Mutating a minibinder against a YybH family protein

The target is a YybH family protein from Pseudomonadota: MSDPTRNAILDTLRRRERAIHAGDAPGAVADMDADMVDYAIAPPLAVSGDAARDPHALQAWLDTWDGPVRAELDDAPSVRSDGDLAVVHGLLRIRGIKRGEGPVDVWTRSTTVLARRDGRWRIVHEHGSFPMRMDGSSLAATDLVP

The starting minibinder: GIVTPEDAERAFRELHALYLEVKALYEAKGLPPVGNLYPFFFSPSYAAPIWRRVYLAAGGDEERASRMLRRYFRQARRHLRRLVRELRAR

Folding the sequences together gives this model.
């Protein structure tokens, strides 16, 4: 995979990260494909299509933060591509002040699938998760760090 | 019945209170810190994004979305109450 291809794939994700930081919900969903499938860490189990790229749902999530939120891949994610298909995976850091609850600084893991459509890399799938605690609680392990 | 955004907010306030109780019991017993996934999903402020995504996943079908939300709230409540009971019995 060439450096320009790697950069173009990551540019799609960096645009979303910047839009989220700016509180720009339309910008944050702009690179999602019409066939987007999302396995988010929150209910429901899955969403697809227009539901997965709905800017109003994303705006509602942005509104849960007091000030800006940063949701950013670590600076050395794994990027693989073959033709018009790419997979990016890495650890994702979420930081901000949660309205009514205080500071959040957590690591989760992210896998994103992209497809090149009309010369642009669009997001067709993403899967985010926290590990589950194995102490019988089945609560998310949100205190783990790289 | 139909679960409105206001109903979801009330349910999330209850779940959040249960989560805080679990967290306090972990701390009182010197157990490793409880992960904070539930504040992300049971915070009253998080009710709106979850309600909207469930409604959209149900294709705008209010009855189906309400059944999904009631099941989610019921299962989350049962889980958190079990943790409280087990921690207090110990």
């Amino acid at each position: 995979m060439s450096d320009p291809t790697r950069n173009a794939i990551l540019d799609t994700l960096r645009r979303r990260e910047r839009a989220i930081h700016a509180g720009d919900a339309p910008g944050a969903v702009a690179d999602m494909d019409a066939d987007m499938v999302d396995y988010a860490i929150a209910p429901p189990l899955a969403v697809s299509g227009d539901a997965a790229r709905d800017p109003h749902a994303l705006q509602a999530w942005l509104d849960t933060w007091d000030g800006p939120v940063r949701a950013e891949l670590d600076d050395a994610p794994s990027v693989r591509s073959d033709g018009d298909l790419a997979v990016v995976h890495g650890l994702l850091r979420i930081r901000g002040i949660k309205r009514g609850e205080g500071p959040v600084d957590v690591w989760t893991r992210s896998t994103t699938v992209l497809a090149r459509r009309d010369g642009r890399w669009r997001i067709v799938h993403e899967h985010g998760s926290f590990p589950m605690r194995m102490d019988g609680s089945s609560l998310a392990a949100t205190d783990l760090v790289p | 019945g139909i679960v409105t955004p206001e109903d979801a907010e009330r349910a999330f306030r209850e779940l959040h209170a249960l989560y805080l109780e679990v967290k306090a019991l972990y701390e009182a017993k010197g157990l490793p810190p409880v992960g904070n996934l539930y504040p992300f999903f049971f915070s009253p402020s998080y009710a709106a994004p979850i309600w909207r995504r469930v409604y959209l996943a149900a294709g705008g079908d209010e009855e189906r979305a309400s059944r999904m939300l009631r099941r989610y709230f019921r299962q989350a409540r049962r889980h958190l109450r079990r943790l409280v009971r087990e921690l207090r019995a110990r």

Every structure and binding outcome here is a computer prediction, not a measurement.

Step 1. The binder takes three mutations: Ser45 to Arg and Arg52 to Leu in helix 2, and Glu86 to Arg in helix 3. Ser45 rests on the target's Thr64, Arg52 forms a salt bridge with its Asp54 and lies against His56 and Ala57, and Glu86 has no stable partner. Carrying these mutations, the binder is predicted to be stronger, and it becomes the parent (the best design so far). Arg45 and Arg86 hydrogen-bond to the target backbone at Arg99 and Gly136 respectively, while Leu52 keeps the packing without the salt bridge. The arginines' reach may help, but the credit cannot be divided.

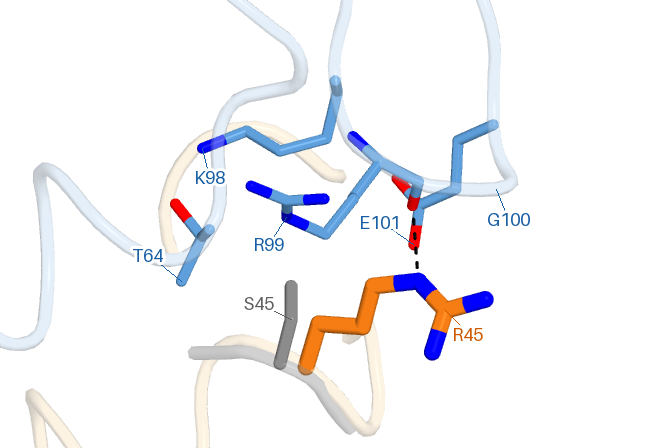
Ser45 to Arg near the target's Thr64 and Arg99, with the old side chain gray, the new one orange and target residues blue. Only one of the repeated predictions is pictured each time, with dashes for its possible hydrogen bonds; the text counts only contacts that most of the models share.

Step 2. Tyr46 to Glu replaces a helix 2 ring that leans on the target's Trp61 and Lys98. The binder is expected to gain affinity over the parent, so Glu46 is carried forward. It forms a salt bridge with Lys98, and the binder's Ile50 settles against the target's Ala42. A complementary charge seems to be worth more here than the aromatic packing it replaces.

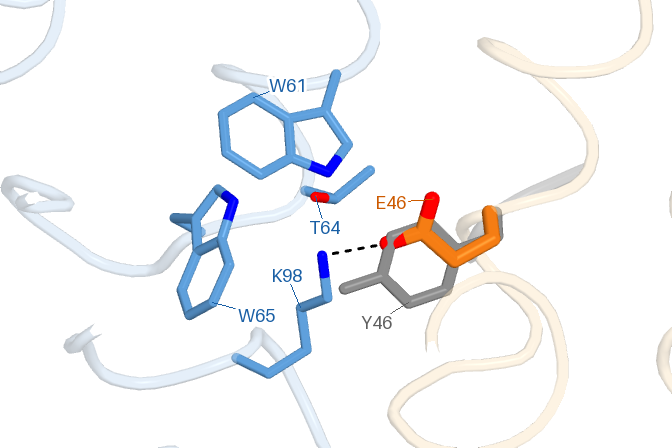
Tyr46 to Glu, with the target's Trp61, Thr64, Trp65 and Lys98.

Step 3. Glu27 to Arg in helix 1 comes with Asn36 to Arg and Tyr38 to Phe in the following loop. None of the old residues holds a steady contact in this parent. The predicted change in binding is negligible, and the parent stays. Arg36 only grazes the target's Thr142 and the other two find no partner, which probably explains the indifference.

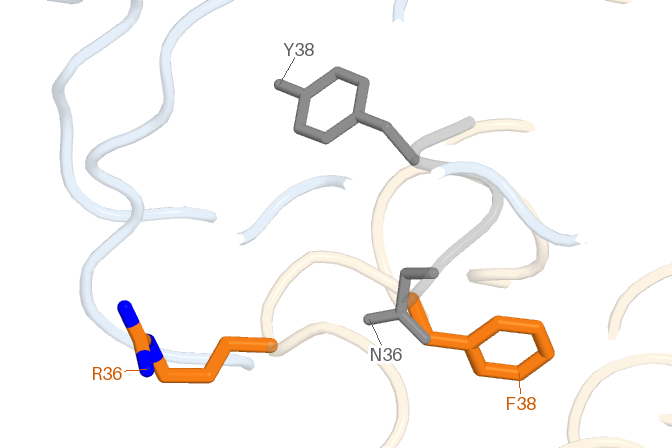
Tyr38 to Phe and Asn36 to Arg, with the old binder laid onto the new pose and no target residue close enough to draw.

Step 4. His16 to Asn and Tyr26 to Phe alter helix 1, alongside Glu46 to Gln. His16 brushes the target's Glu101, Tyr26 hydrogen-bonds to its Asp135, and Glu46 pairs with its Lys98. According to the prediction, the binder holds the target about as well as before, and the mutations are dropped. Asn16 makes no contact and Phe26, lacking the hydroxyl, loses its hydrogen bond. Gln46 still hydrogen-bonds to Lys98, suggesting that a neutral polar partner can serve that lysine too.

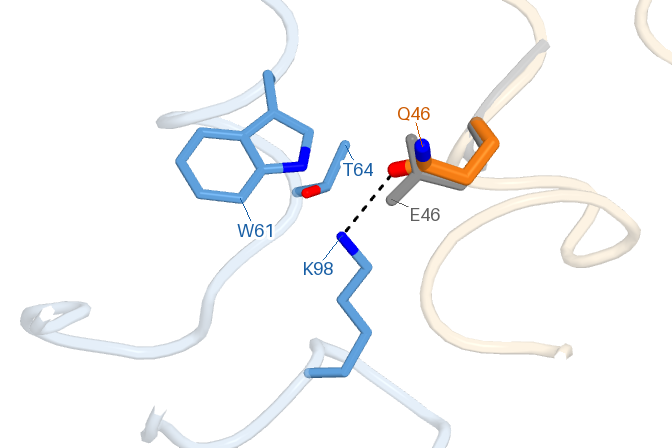
Glu46 to Gln, with the target's Trp61, Thr64 and Lys98.

Step 5. His16 to Arg lengthens the helix 1 side chain that just reaches the target's Glu101. The model leaves the interface about as strong as the parent's, so the parent stands. Arg16 does form a salt bridge with Glu101. A charge pair at the rim may earn little, since water competes for both partners.

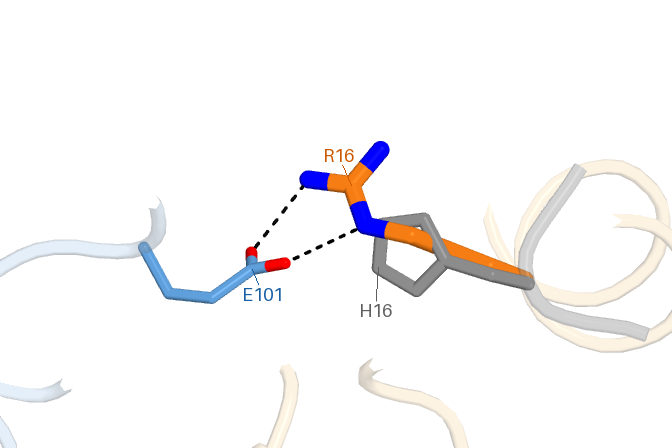
His16 to Arg, with the target's Glu101.

Step 6. The mutations are Asn36 to Gln, Tyr38 to Thr and Leu52 to Pro. The two loop residues have no lasting contacts, while Leu52 lies on the target's His56 and Ala57. What follows is a large predicted loss of binding, and the set is discarded. Pro52 leaves the target, and the binder's Ile50 loses the target's Ala42 and Pro43. Gln36 and Thr38 offer almost nothing in return. Proline lacks the backbone NH that a helix needs, so distortion of helix 2 is the likeliest cause, though it is not tested alone.

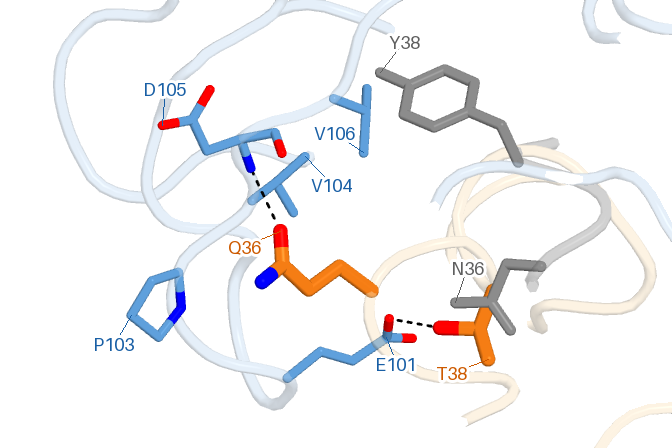
Tyr38 to Thr and Asn36 to Gln near the target's Glu101, Pro103 and Val104, with the old binder laid onto the new pose.

Step 7. Tyr38 to Phe is paired with Arg86 to Ala. Tyr38 has no regular partner, and Arg86 hydrogen-bonds to the backbone of the target's Gly136. This binder is predicted to be much like the parent, which is kept. Neither new residue engages the target, so the bond from Arg86 looks dispensable here.

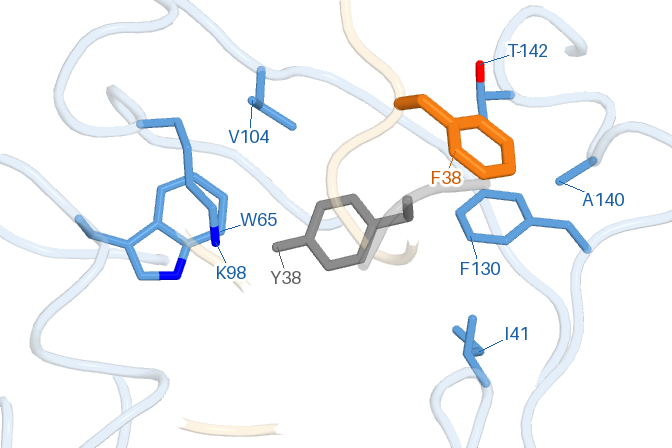
Tyr38 to Phe, with target residues including Trp65, Val104 and Phe130.

Step 8. Tyr38 to Met puts a flexible side chain in place of the loop ring, which has no steady hold on the target. Expected affinity is on a par with the parent's, and the mutation is not kept. Met38 lies against the target's Glu101, and the binder's Phe40 picks up the target's Val104. The extra packing is apparently too modest to matter by itself.

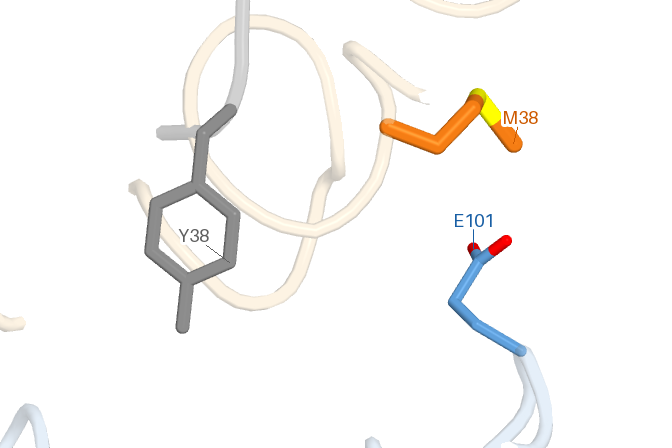
Tyr38 to Met beside the target's Glu101, with the old binder laid onto the new pose.

Step 9. Phe42 to Asn, Pro44 to Gln and Glu46 to Arg change the end of the loop and the start of helix 2. Phe42 has no stable target contact, Pro44 skims the target's Glu101, and Glu46 pairs with its Lys98. Predicted binding decreases, so the parent remains. Asn42 meets Lys98 and Glu101, and Gln44 grazes the target's Ala42 and Pro43. Arg46 rests on the target's Thr64, with the salt bridge gone. A positive charge near Lys98 is a plausible culprit, although the other mutations could also unsettle the binder's local shape.

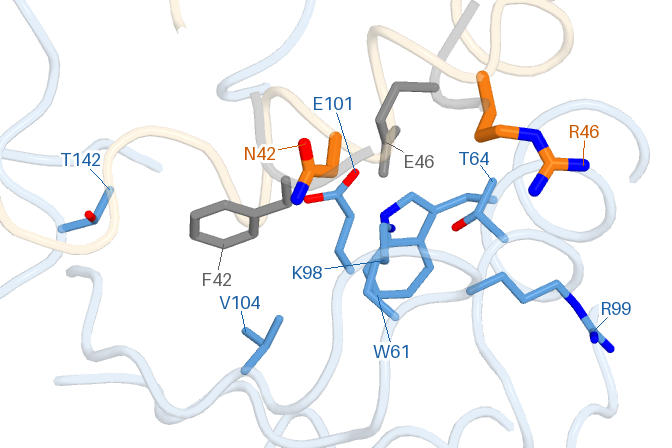
Phe42 to Asn and Glu46 to Arg, with target residues including Thr64, Lys98 and Glu101.

Step 10. Met68 to Phe enlarges a helix 3 residue in light contact with the target's Pro44. The prediction makes the binder no better or worse at holding on, and Met68 stays. Phe68 covers the target's Pro43 and Pro44, and the binder's Ala57 reaches the target's Val47, but the binder's Val54 loses Pro44. Rings stack well on proline, yet this looks like trading one contact for another.

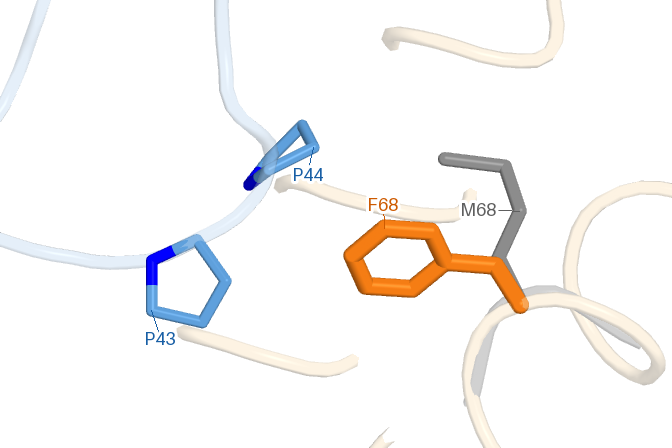
Met68 to Phe, with the target's Pro43 and Pro44.

Step 11. Helix 2 takes Ala48 to Tyr, Ile50 to Tyr and Leu56 to Val. On the target, Ala48 brushes Ala60, Ile50 sits on Ala42 and Pro43, and Leu56 meets Ala51 and Asp54. The modelled interface is about equally strong, and the parent is retained. Tyr48 leans on Ala60, Tyr50 keeps only Pro43, and Val56 keeps both partners. The binder's Arg53 loses its salt bridge to the target's Asp38, so gains and losses may cancel.

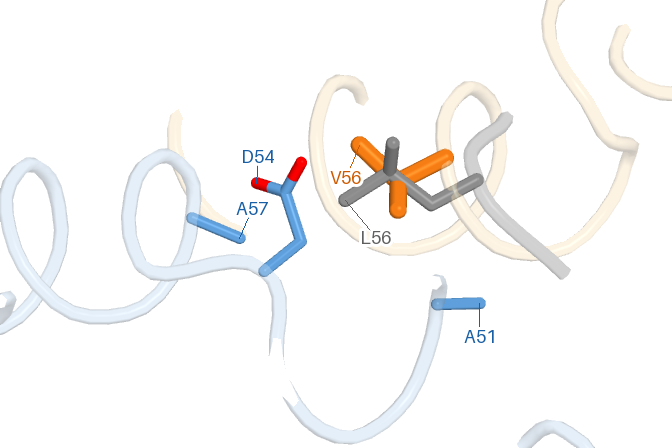
Leu56 to Val, with the target's Ala51, Asp54 and Ala57.

Step 12. Phe40 to His comes with Arg45 back to Ser. In this parent the loop's Phe40 has no consistent contact, while Arg45 lies along the target's Thr64 and Arg99. No net effect on binding is predicted, and neither mutation is adopted. His40 meets the target's Leu139 and hydrogen-bonds to the backbone of its Ala140, while Ser45 keeps only Thr64. The binder's Tyr38 now reaches the target's Ile94 and Val104, suggesting that the loop can sit in more than one way.

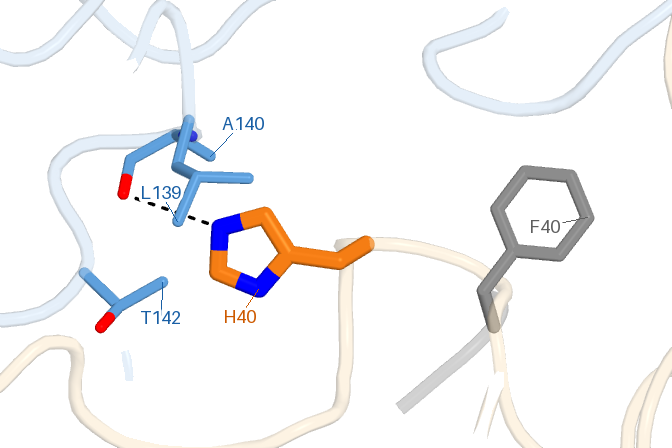
Phe40 to His near the target's Leu139, Ala140 and Thr142, with the old binder laid onto the new pose.

Step 13. His16 to Arg and Tyr38 to Met, tried separately in steps 5 and 8, now come together. His16 is in faint contact with the target's Glu101, and Tyr38 has no steady partner. With both mutations, the binder is predicted to be stronger, and it becomes the parent. Arg16 only grazes Glu101, while Met38 lies against it. The binder's Pro39 gains a backbone hydrogen bond to the target's Lys98, and Phe40 settles on the target's Trp65 and Val104. Neither mutation sufficed alone, so together they may seat the loop more firmly.

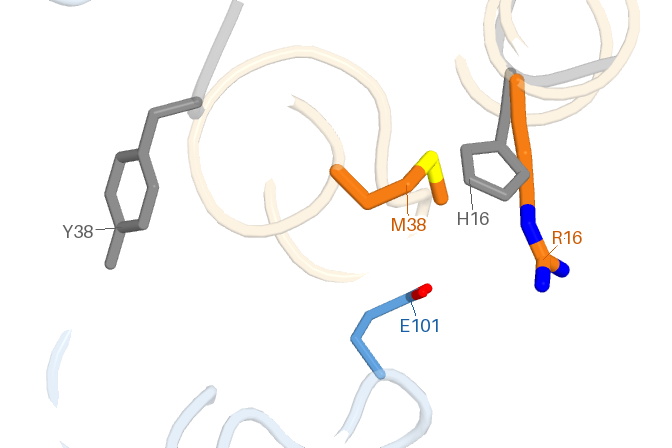
Tyr38 to Met and His16 to Arg beside the target's Glu101, with the old binder laid onto the new pose.

Step 14. Phe40 to Met removes a ring that now sits among the target's Ile41, Trp65, Ile94, Val104, Val106 and Phe130. Affinity is expected to match the parent's, and Phe40 stays. Met40 retains only Trp65, and the binder's Arg86 loses its backbone hydrogen bond. The contacts do not explain the tolerance, though methionine at least keeps the position nonpolar.

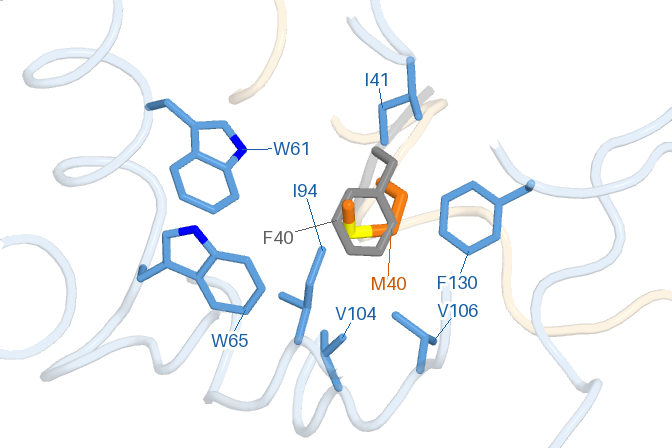
Phe40 to Met, with target residues including Trp65, Ile94, Val106 and Phe130.

Step 15. The mutations are Phe40 to Glu, Glu46 to Gln and Leu52 to Phe. The old residues engage the target's hydrophobic pocket around Trp65, its Lys98, and its His56 and Ala57, respectively. Binding is predicted to fall, and the set is dropped. Glu40 only skims the target's Ile41, and the binder's Pro32, Val34 and Leu37 lose contacts. Gln46 still bonds to Lys98, and Phe52 adds the target's Ala60. Since Gln46 was tolerated in step 4, suspicion falls mainly on offering a carboxylate to a greasy pocket.

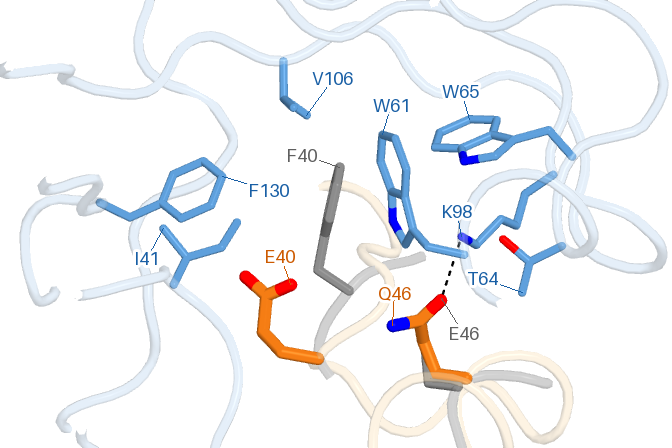
Phe40 to Glu and Glu46 to Gln, with target residues including Ile41, Trp65 and Lys98.

Step 16. Pro33 to Ile in the loop joins Pro49 to Val in helix 2 and Leu83 to Phe in helix 3. Pro33's backbone hydrogen-bonds to the target's Arg133, Pro49 nestles against its Ala60, Trp61 and Thr64, and Leu83 touches its Ser137 and Leu139. The prediction makes this binder far worse at holding the target, so the parent stands. Both Ile33 and the neighboring Pro32 lose Arg133, Val49 loses Thr64, and Phe83 trades Leu139 for the target's Gly136. The replaced prolines may have set the backbone shape, but no single mutation can be blamed.

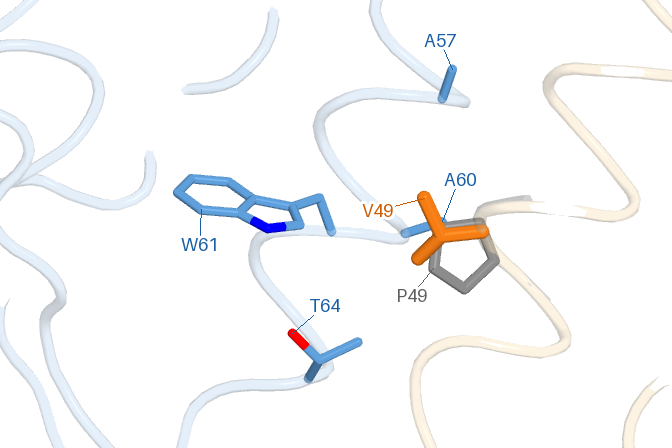
Pro49 to Val, with the target's Ala57, Ala60, Trp61 and Thr64.

Step 17. Asn36 to Asp, Arg45 to Met and Leu52 to Tyr are made together. In this parent, Asn36's backbone bonds to the target's Thr142, Arg45 lies on its Thr64 and Arg99 and bonds to the latter's backbone, and Leu52 covers its His56 and Ala57. The model leaves interface strength essentially intact, and the parent is kept. Asp36 and Met45 give up those hydrogen bonds, but Met45 preserves the packing and Tyr52 extends to the target's Ala60. The binder's Ser43 also bonds to the target's Glu101, which may help offset the losses.

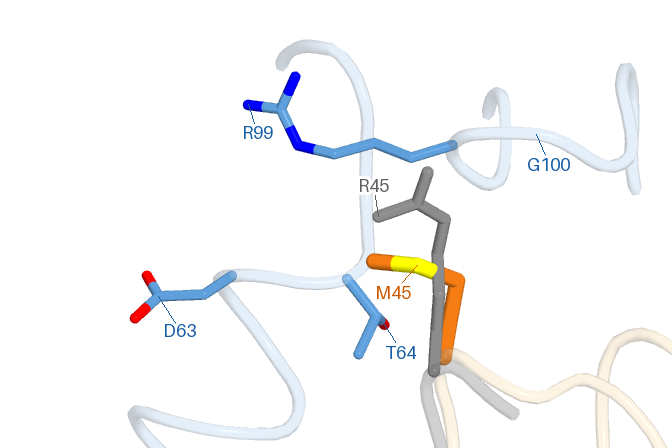
Arg45 to Met, with the target's Asp63, Thr64, Arg99 and Gly100.

Step 18. Met38 to Phe accompanies Leu56 to Asp. Met38 rests on the target's Glu101, and Leu56 on its Ala51 and Asp54. The predicted result is impaired binding, and both mutations are discarded. The new residues keep the same neighbors, but Asp56 puts a negative charge next to Asp54. Repulsion is a likely cause, and would fit the tolerance of neutral Val in step 11. Phe38 may contribute too, as the binder's Pro39 loses its bond to the target's Lys98.

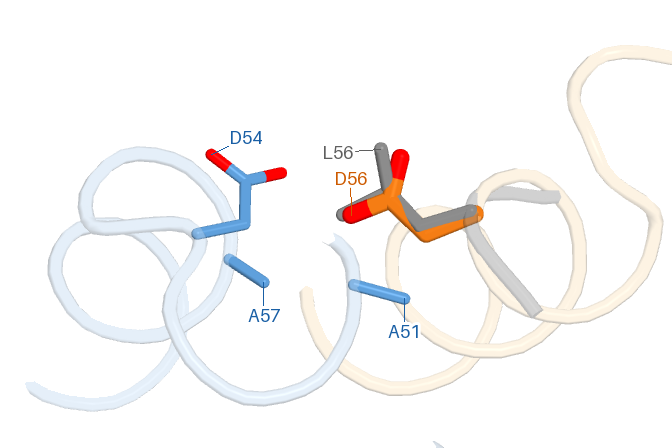
Leu56 to Asp, with the target's Ala51, Asp54 and Ala57.

Step 19. Arg45 to His shortens the side chain that lies along the target's Thr64 and Arg99 and bonds to the Arg99 backbone. The binder is predicted to be no different in strength, so Arg45 stays. His45 keeps the packing without the hydrogen bond, and the binder's Phe40 loses the target's Trp65. As with Met45, that hydrogen bond appears optional.

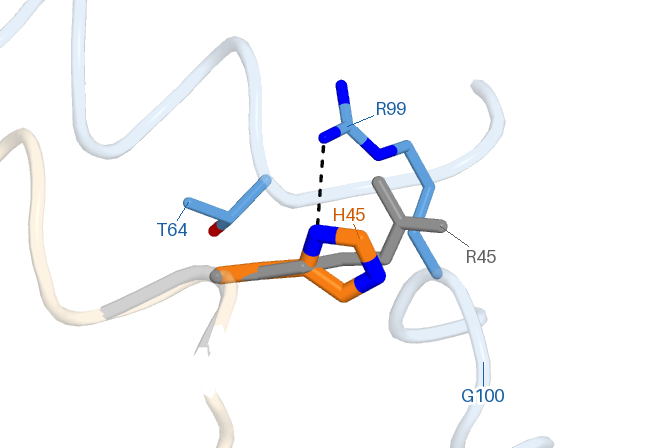
Arg45 to His, with the target's Thr64, Arg99 and Gly100.

The best design overall comes from step 13 and is predicted to bind far better than the start, with a confidently modelled interface. It carries His16 to Arg, Tyr38 to Met, Ser45 to Arg, Tyr46 to Glu, Arg52 to Leu and Glu86 to Arg.

Its sequence: GIVTPEDAERAFRELRALYLEVKALYEAKGLPPVGNLMPFFFSPREAAPIWLRVYLAAGGDEERASRMLRRYFRQARRHLRRLVRRLRAR

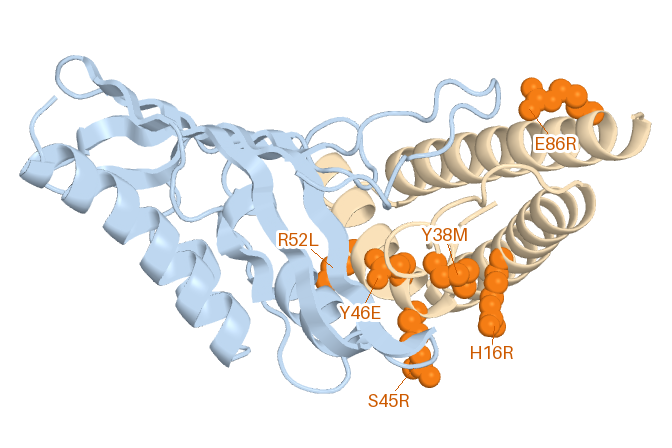
The whole final complex, with the target pale blue, the binder pale orange and the side chains that differ from the start as orange spheres.

For this target, the predictions favor a binder that engages through its loop and helix 2. The clearest preference is Glu at binder position 46, opposite the target's Lys98, with Gln a tolerated substitute. Position 40 favors a nonpolar side chain, Phe or Met, for the pocket around the target's Trp65, and Met38 with Arg16 helps as a pair near its Glu101.

Along helix 2, the predictions favor keeping Pro49 against the target's Trp61, Leu or Tyr at 52 over its His56 and Ala57, and Leu or Val at 56 beside its Asp54. The best design also keeps Ile50 and Arg53 at the target's Ala42 to Pro44 loop, Pro33 at its Arg133 and Leu83 at its Leu139. Positions 45 and 86 are forgiving.

The predictions argue against Pro at binder position 52, Glu at 40, Arg at 46, Asp at 56, and replacing Pro33, Pro49 and Leu83 together. Each warning comes from a step with several mutations, so the individual blame is an inference.